The target in this section was Cse2/CasB, a subunit of the type I-E CRISPR-associated complex, which helps bacteria recognize foreign DNA. The site posed a mixed chemical problem. Its helices offered hydrophobic and aromatic surface at Tyr23, Leu30, Val49, Ala52 and Trp53, but this lay among polar and charged residues such as Gln15, Thr22, Asn27 and Glu48, with Arg9, Asp11 and Arg54 in nearby loops. A binder therefore had to bury greasy side chains while still satisfying polar groups.

The binder was a 66-residue minibinder that met this surface with two helices. All structures and outcomes here were computed by a prediction model; none was measured in an experiment. Each mutant carried two substitutions and was compared with the best design so far, which it replaced only if it was predicted to bind better. Otherwise both substitutions were dropped.

Target sequence: MTPAGSPTRPDKAGQFVSGIFTYCTTNKGLAARLRRADNPDTETQSWEVLAAWRINLEWEDERLPYATVAAAIARSKQAHNGSLSLGRALAACYDNNPENAQGKARLRRLLACHTTPELCRILRPLLRLIENKVSAVLDYHRLLNQLLRFQGNPQRIKAQWAGEFYGALDEEAAGND

Starting binder sequence: ISEDALATVLSPSAFFLRANLEAVAEKVRASGGGGISKEDTAKMIEKVLRQSKEFFETHLRLAKAQ

The predicted pose of the binder on its target:
Amino acid sequence: MTPAGSPTRPDKAGQFVSGIFTYCTTNKGLAARLRRADNPDTETQSWEVLAAWRINLEWEDERLPYATVAAAIARSKQAHNGSLSLGRALAACYDNNPENAQGKARLRRLLACHTTPELCRILRPLLRLIENKVSAVLDYHRLLNQLLRFQGNPQRIKAQWAGEFYGALDEEAAGND
Amino acid sequence: ISEDALATVLSPSAFFLRANLEAVAEKVRASGGGGISKEDTAKMIEKVLRQSKEFFETHLRLAKAQ
């Protein structure tokens, strides 16, 4: 009845991710601006792009997720969105071993976040780690939706990440929260 | 397709076109007036227009798939 897709039609997050891949593939200057915006000192370098996508720059719960994901896409140097979830990517950094103490500590830090700005700050080094250690391409569309929905239902989003990290089957992991 | 959905496709598309035309202009200026012919400039602009049309059509199609 109340299935998952309540705010997904039309799917602006998916359109944005597709558009950012195209921007970065065709325009090196735009890609560089998006990468630089991941630094607080140059955050406003992405604002023209975000405004073109009619993103509300005054709302941190909207602005920061879009900027963070755009920067990650620009750094990835990939042409297309992937299928790897964030929690699976984090586990992959530690040989897909969810019992690894360092991997668990990384996940715990992610699950301790309470606000969108805090979440995006913690994510920046995690995305860099994944970039360096994992060759499979993240599902940036899924990640962006999770970040946008975080403030509205943090428990559910955290459960998704934990399920991705600990379990091979997201469906069973989500059901055990 | 609603006016709102169309505007949400047009704005990113217009930005993409402008940003890529600005990149061509920058490349021409950086050449110092001797490295890029008028014919080469026209080819770069033609490519930008083609890419911008494809971007618009792709995203219009995505918006209409509702």

### Phe15→Trp and Arg18→Gln

Our calculations indicated that Phe15→Trp with Arg18→Gln strongly disfavored complex formation with the target. In the starting design, Phe15 packed against target residues Tyr23, Leu30, Glu48, Val49 and Ala52, while Arg18 formed a salt bridge with Glu48. In the mutant the binder settled in a different pose, with Trp15 against Pro10, Lys12 and Gln15 and Gln18 without a steady partner. Tryptophan's greater bulk may have suited the original pocket poorly, though the loss of charge at position 18 could also have contributed.

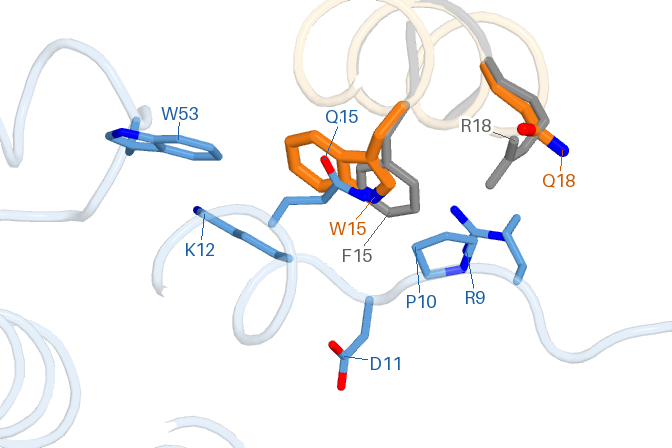
Close-up of Phe15→Trp and Arg18→Gln, with the old binder laid onto the new pose: old side chains gray, new ones orange, and target residues Arg9, Pro10, Asp11, Lys12, Gln15 and Trp53 blue. Here and below, any dashes link polar atoms that lie close in one sampled model; the text goes by what most predictions agree on, which may be fewer bonds.

### Asn20→Asp and Gln51→Leu

Per the model, binding after Asn20→Asp and Gln51→Leu, relative to the best design so far, moved sharply downward. Asn20 had hydrogen-bonded to the target's Asn27, whereas Gln51 had made only slight contact with Thr26. No reliable placement was predicted for the mutant, so its new contacts could not be read. Aspartate is close to asparagine in size but negatively charged, which may have suited Asn27 less well.

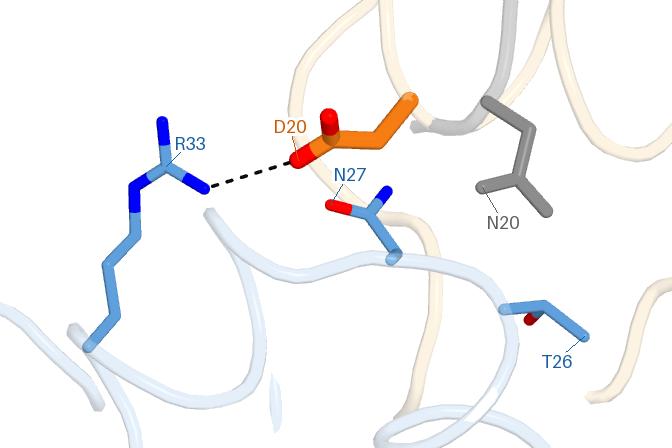
Close-up of Asn20→Asp, with target residues Thr26, Asn27 and Arg33.

### Phe16→Val and Arg18→Tyr

The binder carrying Phe16→Val and Arg18→Tyr was predicted to grip the target far less tightly. Phe16 had packed on the target's Thr22, Tyr23 and Thr26; Val16 reached only Tyr23. Tyr18 found no steady contact in place of the salt bridge to Glu48. The binder's Gln51 now packed on Thr26, but its Gln66 lost Arg9. Valine's smaller side chain probably covered less of the surface, and tyrosine could not replace arginine's positive charge.

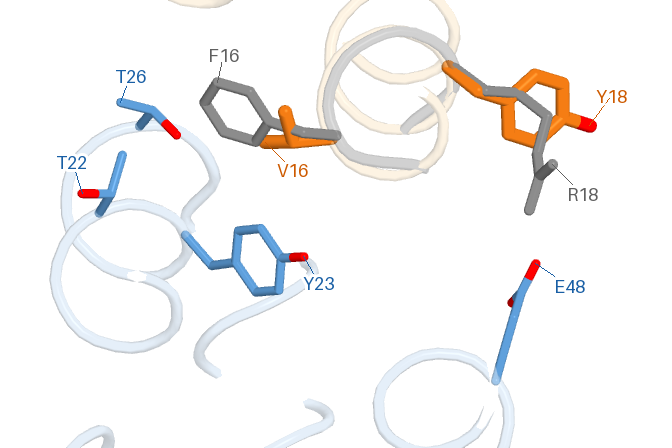
Close-up of Phe16→Val and Arg18→Tyr, with target residues Thr22, Tyr23, Thr26 and Glu48.

### Phe15→Asn and Gln66→Tyr

After Phe15→Asn and Gln66→Tyr, the binder was predicted to hold on to the target far more loosely than the best design so far. Phe15 had filled the hydrophobic patch around Leu30, Val49 and Ala52, and Gln66 had packed on the target's Arg9 and Pro10. The model gave no trustworthy position for either replacement. A small, polar asparagine was presumably a poor substitute for phenylalanine in that greasy setting, but the effect of Tyr66 was not isolated.

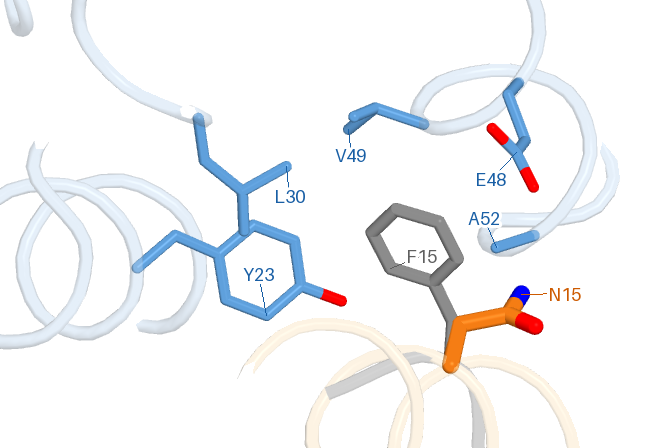
Close-up of Phe15→Asn laid onto the earlier design's pose, with target residues Tyr23, Leu30, Glu48, Val49 and Ala52.

### Pro12→Val and Asn20→Leu

Our calculations indicated that Pro12→Val with Asn20→Leu strongly disfavored complex formation with the target. Pro12 had packed on the target's Ala52 and Trp53, and its backbone had hydrogen-bonded to Tyr23. Asn20 had supplied the hydrogen bond to Asn27. The mutant's pose was too uncertain to show what replaced these contacts. Leucine's side chain cannot form hydrogen bonds, so the link to Asn27 was probably lost.

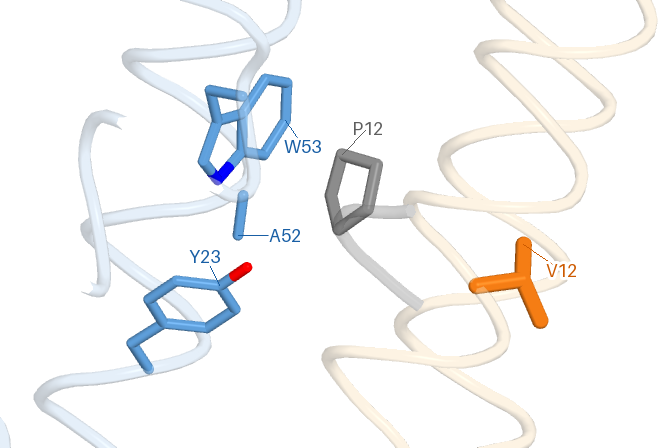
Close-up of Pro12→Val laid onto the earlier design's pose, with target residues Tyr23, Ala52 and Trp53.

### Phe15→Gln and Gln51→Glu

Per the model, binding after Phe15→Gln and Gln51→Glu, relative to the best design so far, moved sharply downward. The pose shifted, and the binder's Gln15 only grazed the target's own Gln15 and Ser18, far from the patch that Phe15 had packed against. Glu51 brushed Arg54, where Gln51 had lightly touched Thr26. The likeliest reason was that polar glutamine could not replace the hydrophobic packing of phenylalanine.

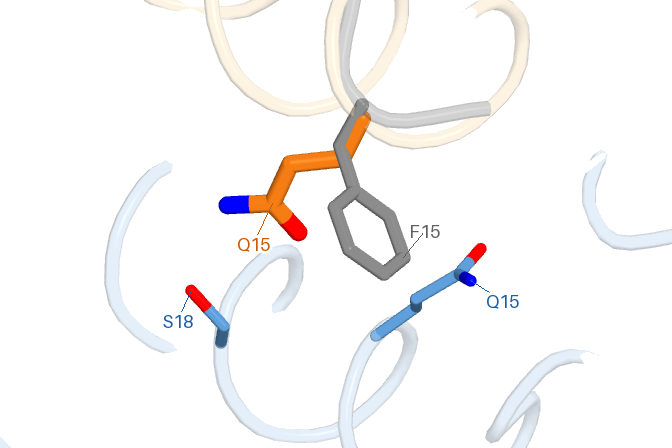
Close-up of Phe15→Gln, with the old binder laid onto the new pose and target residues Gln15 and Ser18.

### Phe15→Met and Phe55→Met

The binder carrying Phe15→Met and Phe55→Met was predicted to grip the target less tightly. Phe55 had packed on the target's Gly19, Thr22, Tyr23 and Trp53. In the mutant's altered pose, Met55 made only faint contact with Ala52 and Arg54, and Met15 packed on Pro10, Lys12 and Gln15 instead of the original patch. Methionine is hydrophobic but not aromatic, which suggests that greasiness alone did not suffice at these two positions.

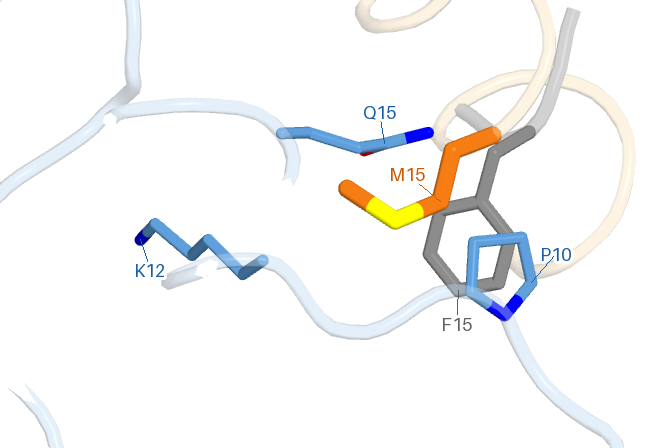
Close-up of Phe15→Met, with the old binder laid onto the new pose and target residues Pro10, Lys12 and Gln15.

### Phe15→His and His59→Phe

After Phe15→His and His59→Phe, the binder was predicted to hold on to the target far more loosely than the best design so far. The side chain of His59 had hydrogen-bonded to the backbone of the target's Gln15 and packed on the same residue. Neither new side chain could be placed with confidence. Histidine is aromatic but more polar than phenylalanine, which may have weakened packing at position 15, while Phe59 could not have kept the hydrogen bond.

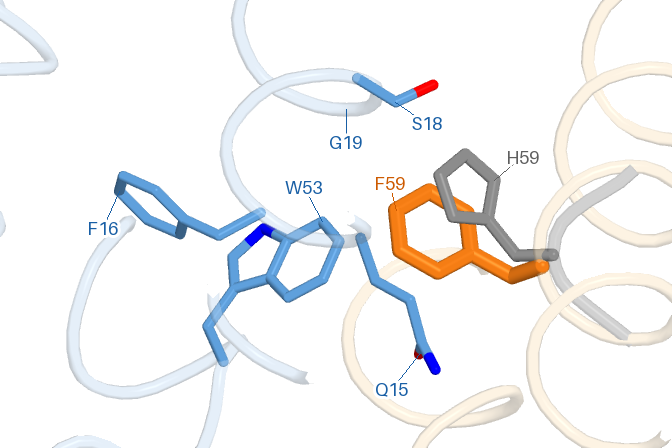
Close-up of His59→Phe laid onto the earlier design's pose, with target residues Gln15, Phe16, Ser18, Gly19 and Trp53.

### Arg18→Glu and Phe55→Arg

Our calculations indicated that Arg18→Glu with Phe55→Arg strongly disfavored complex formation with the target. The first substitution reversed the charge that had paired with the target's Glu48; the second put a charged side chain where Phe55 had packed on Tyr23 and Trp53. No dependable pose emerged. Repulsion between Glu18 and Glu48 offers a plausible reason, although the two substitutions could not be separated.

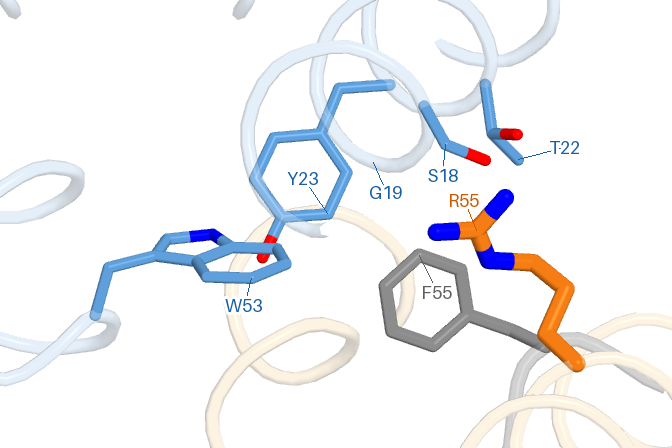
Close-up of Phe55→Arg laid onto the earlier design's pose, with target residues Ser18, Gly19, Thr22, Tyr23 and Trp53.

### Phe15→Trp and Phe55→Gln

Per the model, binding after Phe15→Trp and Phe55→Gln, relative to the best design so far, moved sharply downward. Both substitutions fell on aromatic residues that had packed against the target, Phe15 around Leu30 and Val49 and Phe55 around Tyr23 and Trp53. The new contacts could not be resolved. Glutamine's polarity probably cost packing at position 55, and tryptophan at position 15 again accompanied a large predicted loss.

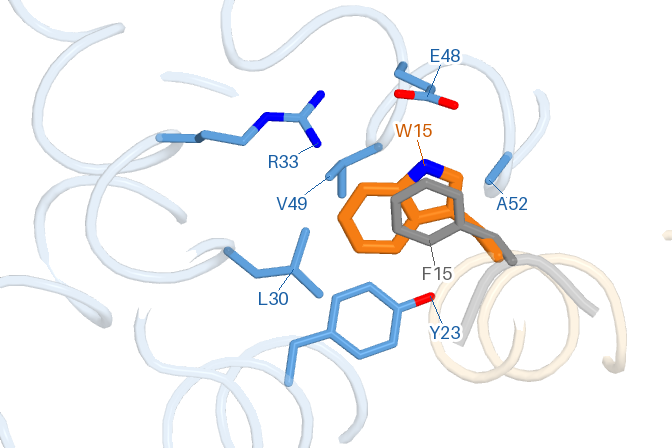
Close-up of Phe15→Trp laid onto the earlier design's pose, with target residues Tyr23, Leu30, Arg33, Glu48, Val49 and Ala52.

### Pro12→Thr and Phe16→Ile

The binder carrying Pro12→Thr and Phe16→Ile was predicted to grip the target less tightly. Thr12 still packed on the target's Trp53 but lost Ala52 and the backbone hydrogen bond to Tyr23. Ile16, like Val16 earlier, kept only Tyr23. The binder's Thr8 and Gln51 gained packing on Trp53 and Thr26, while His59 lost its hydrogen bond to the backbone of Gln15. Isoleucine, smaller than phenylalanine and not aromatic, probably covered too little surface.

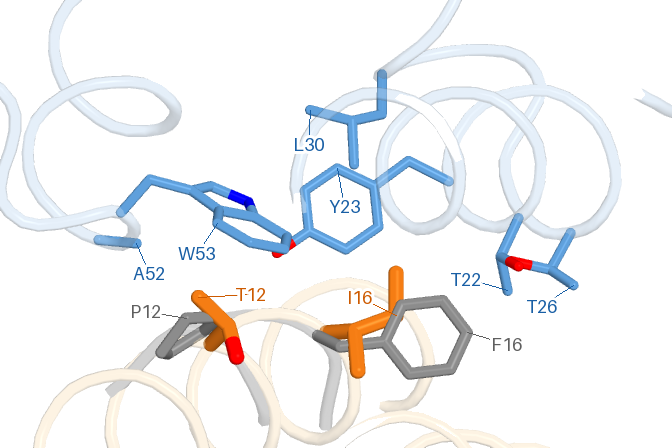
Close-up of Pro12→Thr and Phe16→Ile, with target residues Thr22, Tyr23, Thr26, Leu30, Ala52 and Trp53.

### Pro12→Ala and Ala63→Val

After Pro12→Ala and Ala63→Val, the binder was predicted to hold on to the target more tightly than the best design so far. Ala12 kept its backbone hydrogen bond to Tyr23 and its packing on Trp53, and gained a backbone-to-backbone hydrogen bond with Ala52. Nearby, the binder's Ala7 and Ser11 now packed on Arg54 and Thr8 on Trp53. Position 63 touched Gln15 only lightly before and after. Alanine is small and lacks proline's rigid ring, which may have helped; valine and threonine also lack the ring but are bulkier. Both substitutions were carried forward.

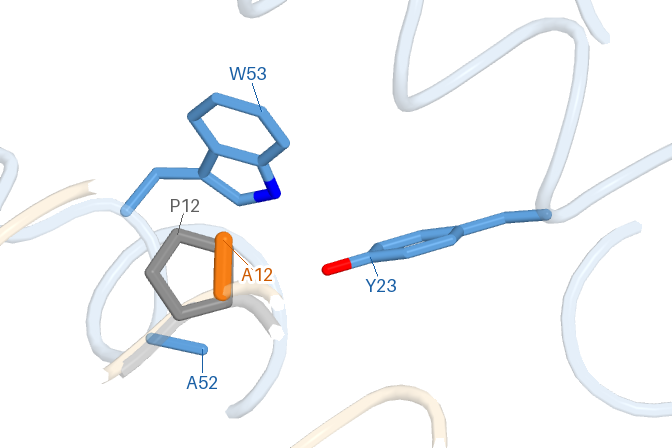
Close-up of Pro12→Ala, with target residues Tyr23, Ala52 and Trp53.

### Ser11→Leu and Gln66→Ser

Our calculations indicated that Ser11→Leu with Gln66→Ser disfavored complex formation with the target. In the best design so far, Ser11's side chain hydrogen-bonded to the backbone of Ala52, and Gln66's did the same to Asp11. Leu11 still packed on Arg54 but lost its hydrogen bond, as its side chain cannot form one. Ser66 merely skimmed the target's Thr8 and Pro10, perhaps because serine is shorter than glutamine.

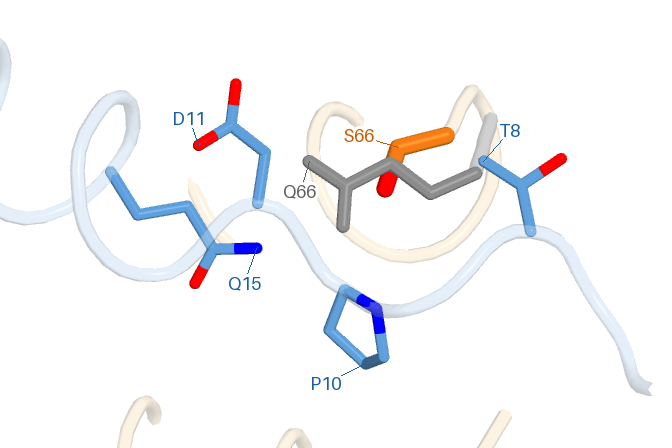
Close-up of Gln66→Ser, with target residues Thr8, Pro10, Asp11 and Gln15.

### Asp4→Glu and His59→Gln

Per the model, binding after Asp4→Glu and His59→Gln, relative to the best design so far, moved upward. Glu4 gave up Asp4's salt bridge with the target's Arg54, keeping only slight contact. His59 had by then been bonded to Ser18 and the backbone of Gly19; Gln59 instead hydrogen-bonded to both the side chain and backbone of Gln15 and packed on Trp53. The binder's Val63 also came to pack on Gln15. The gain probably owed something to glutamine's ability to pair with another glutamine. Both substitutions were carried forward.

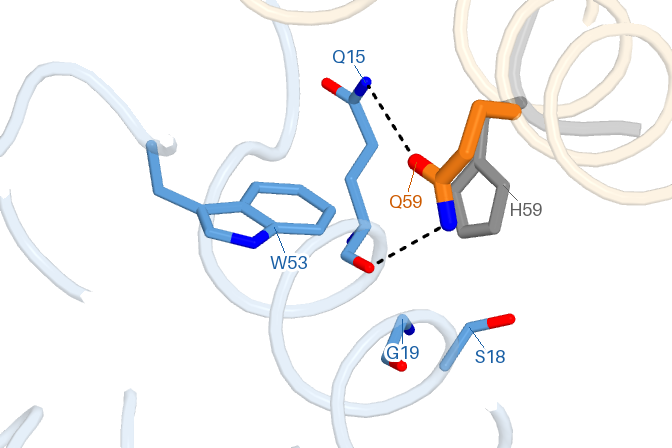
Close-up of His59→Gln, with target residues Gln15, Ser18, Gly19 and Trp53.

### Asn20→Leu and Gln66→Arg

The binder carrying Asn20→Leu and Gln66→Arg was predicted to grip the target far less tightly. Asn20 had still been bonded to the target's Asn27, and Gln66 to the backbone of Asp11. No clear pose was available to show what followed. As in the earlier mutant with Leu20, a side chain unable to hydrogen-bond was a likely liability opposite Asn27; the share due to Arg66 remained unknown.

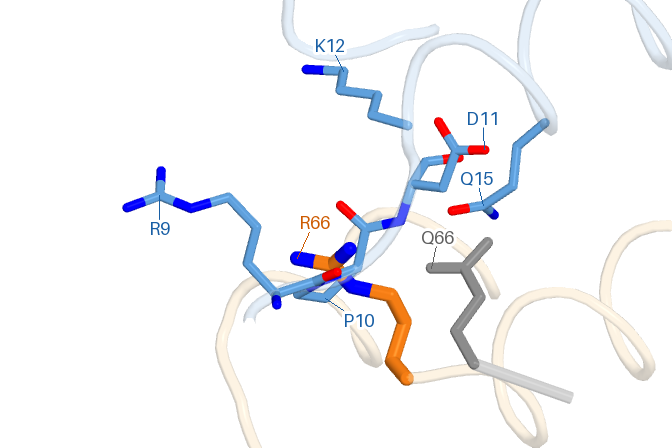
Close-up of Gln66→Arg laid onto the earlier design's pose, with target residues Arg9, Pro10, Asp11, Lys12 and Gln15.

### Thr8→Phe and Ser11→Val

After Thr8→Phe and Ser11→Val, the binder was predicted to hold on to the target far more loosely than the best design so far. Phe8 packed on Lys12, Gln15, Trp53 and Arg54, more of the target than Thr8 had covered. Val11, however, kept only packing on Ala52, having lost Arg54 and the hydrogen bond that its side chain could not make. The binder's Val63 also lost Gln15. The broader contact of Phe8 evidently did not compensate.

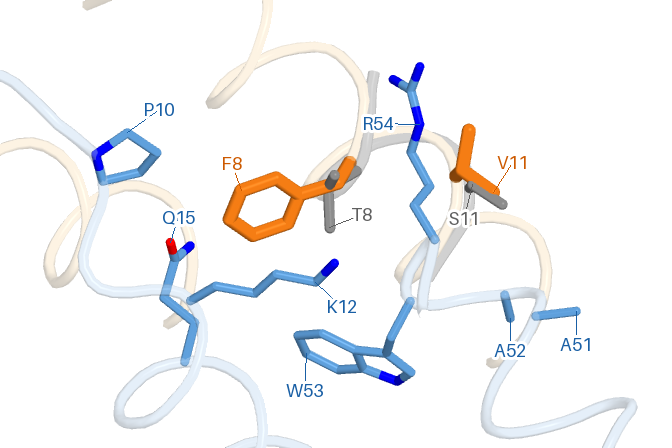
Close-up of Thr8→Phe and Ser11→Val, with target residues Pro10, Lys12, Gln15, Ala51, Ala52, Trp53 and Arg54.

### The overall best design

The best design overall combined Asp4→Glu, Pro12→Ala, His59→Gln and Ala63→Val, and was predicted to bind far better than the starting design.

Final binder sequence: ISEEALATVLSASAFFLRANLEAVAEKVRASGGGGISKEDTAKMIEKVLRQSKEFFETQLRLVKAQ

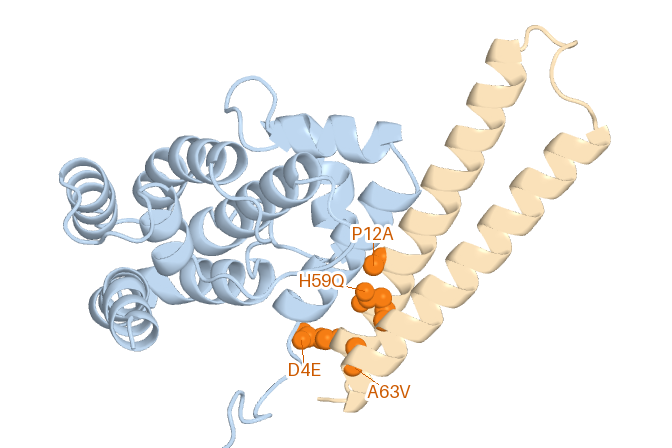
The whole final complex, with the target pale blue, the binder pale orange, and the side chains that differ from the start shown as orange spheres.

### What this target wants from a binder

The predictions favored a binder with phenylalanine at positions 15, 16 and 55, packed around the target's Tyr23. No replacement tried there was predicted to help, whether polar, smaller or, at position 15, larger, though each was tested alongside a second substitution.

Around this aromatic core, the predictions favored side chains able to hydrogen-bond: Ser11 to the backbone of Ala52, Asn20 to Asn27, Gln59 to Gln15, and Gln66 to the backbone of Asp11. Hydrophobic replacements at positions 11, 20 and 59 all accompanied predicted losses. At position 12, small alanine appeared in a better mutant, and bulkier valine and threonine in worse ones.

Arginine at position 18 was the safest choice among those tried, since neutral and negative replacements all accompanied large predicted losses. Its salt bridge to Glu48 was nonetheless absent from the final predicted contacts, so its role remained uncertain. In general, the predictions advised against polar groups in the aromatic core, greasy ones opposite hydrogen-bonding partners, and added bulk at position 8 together with a lost hydrogen bond at position 11.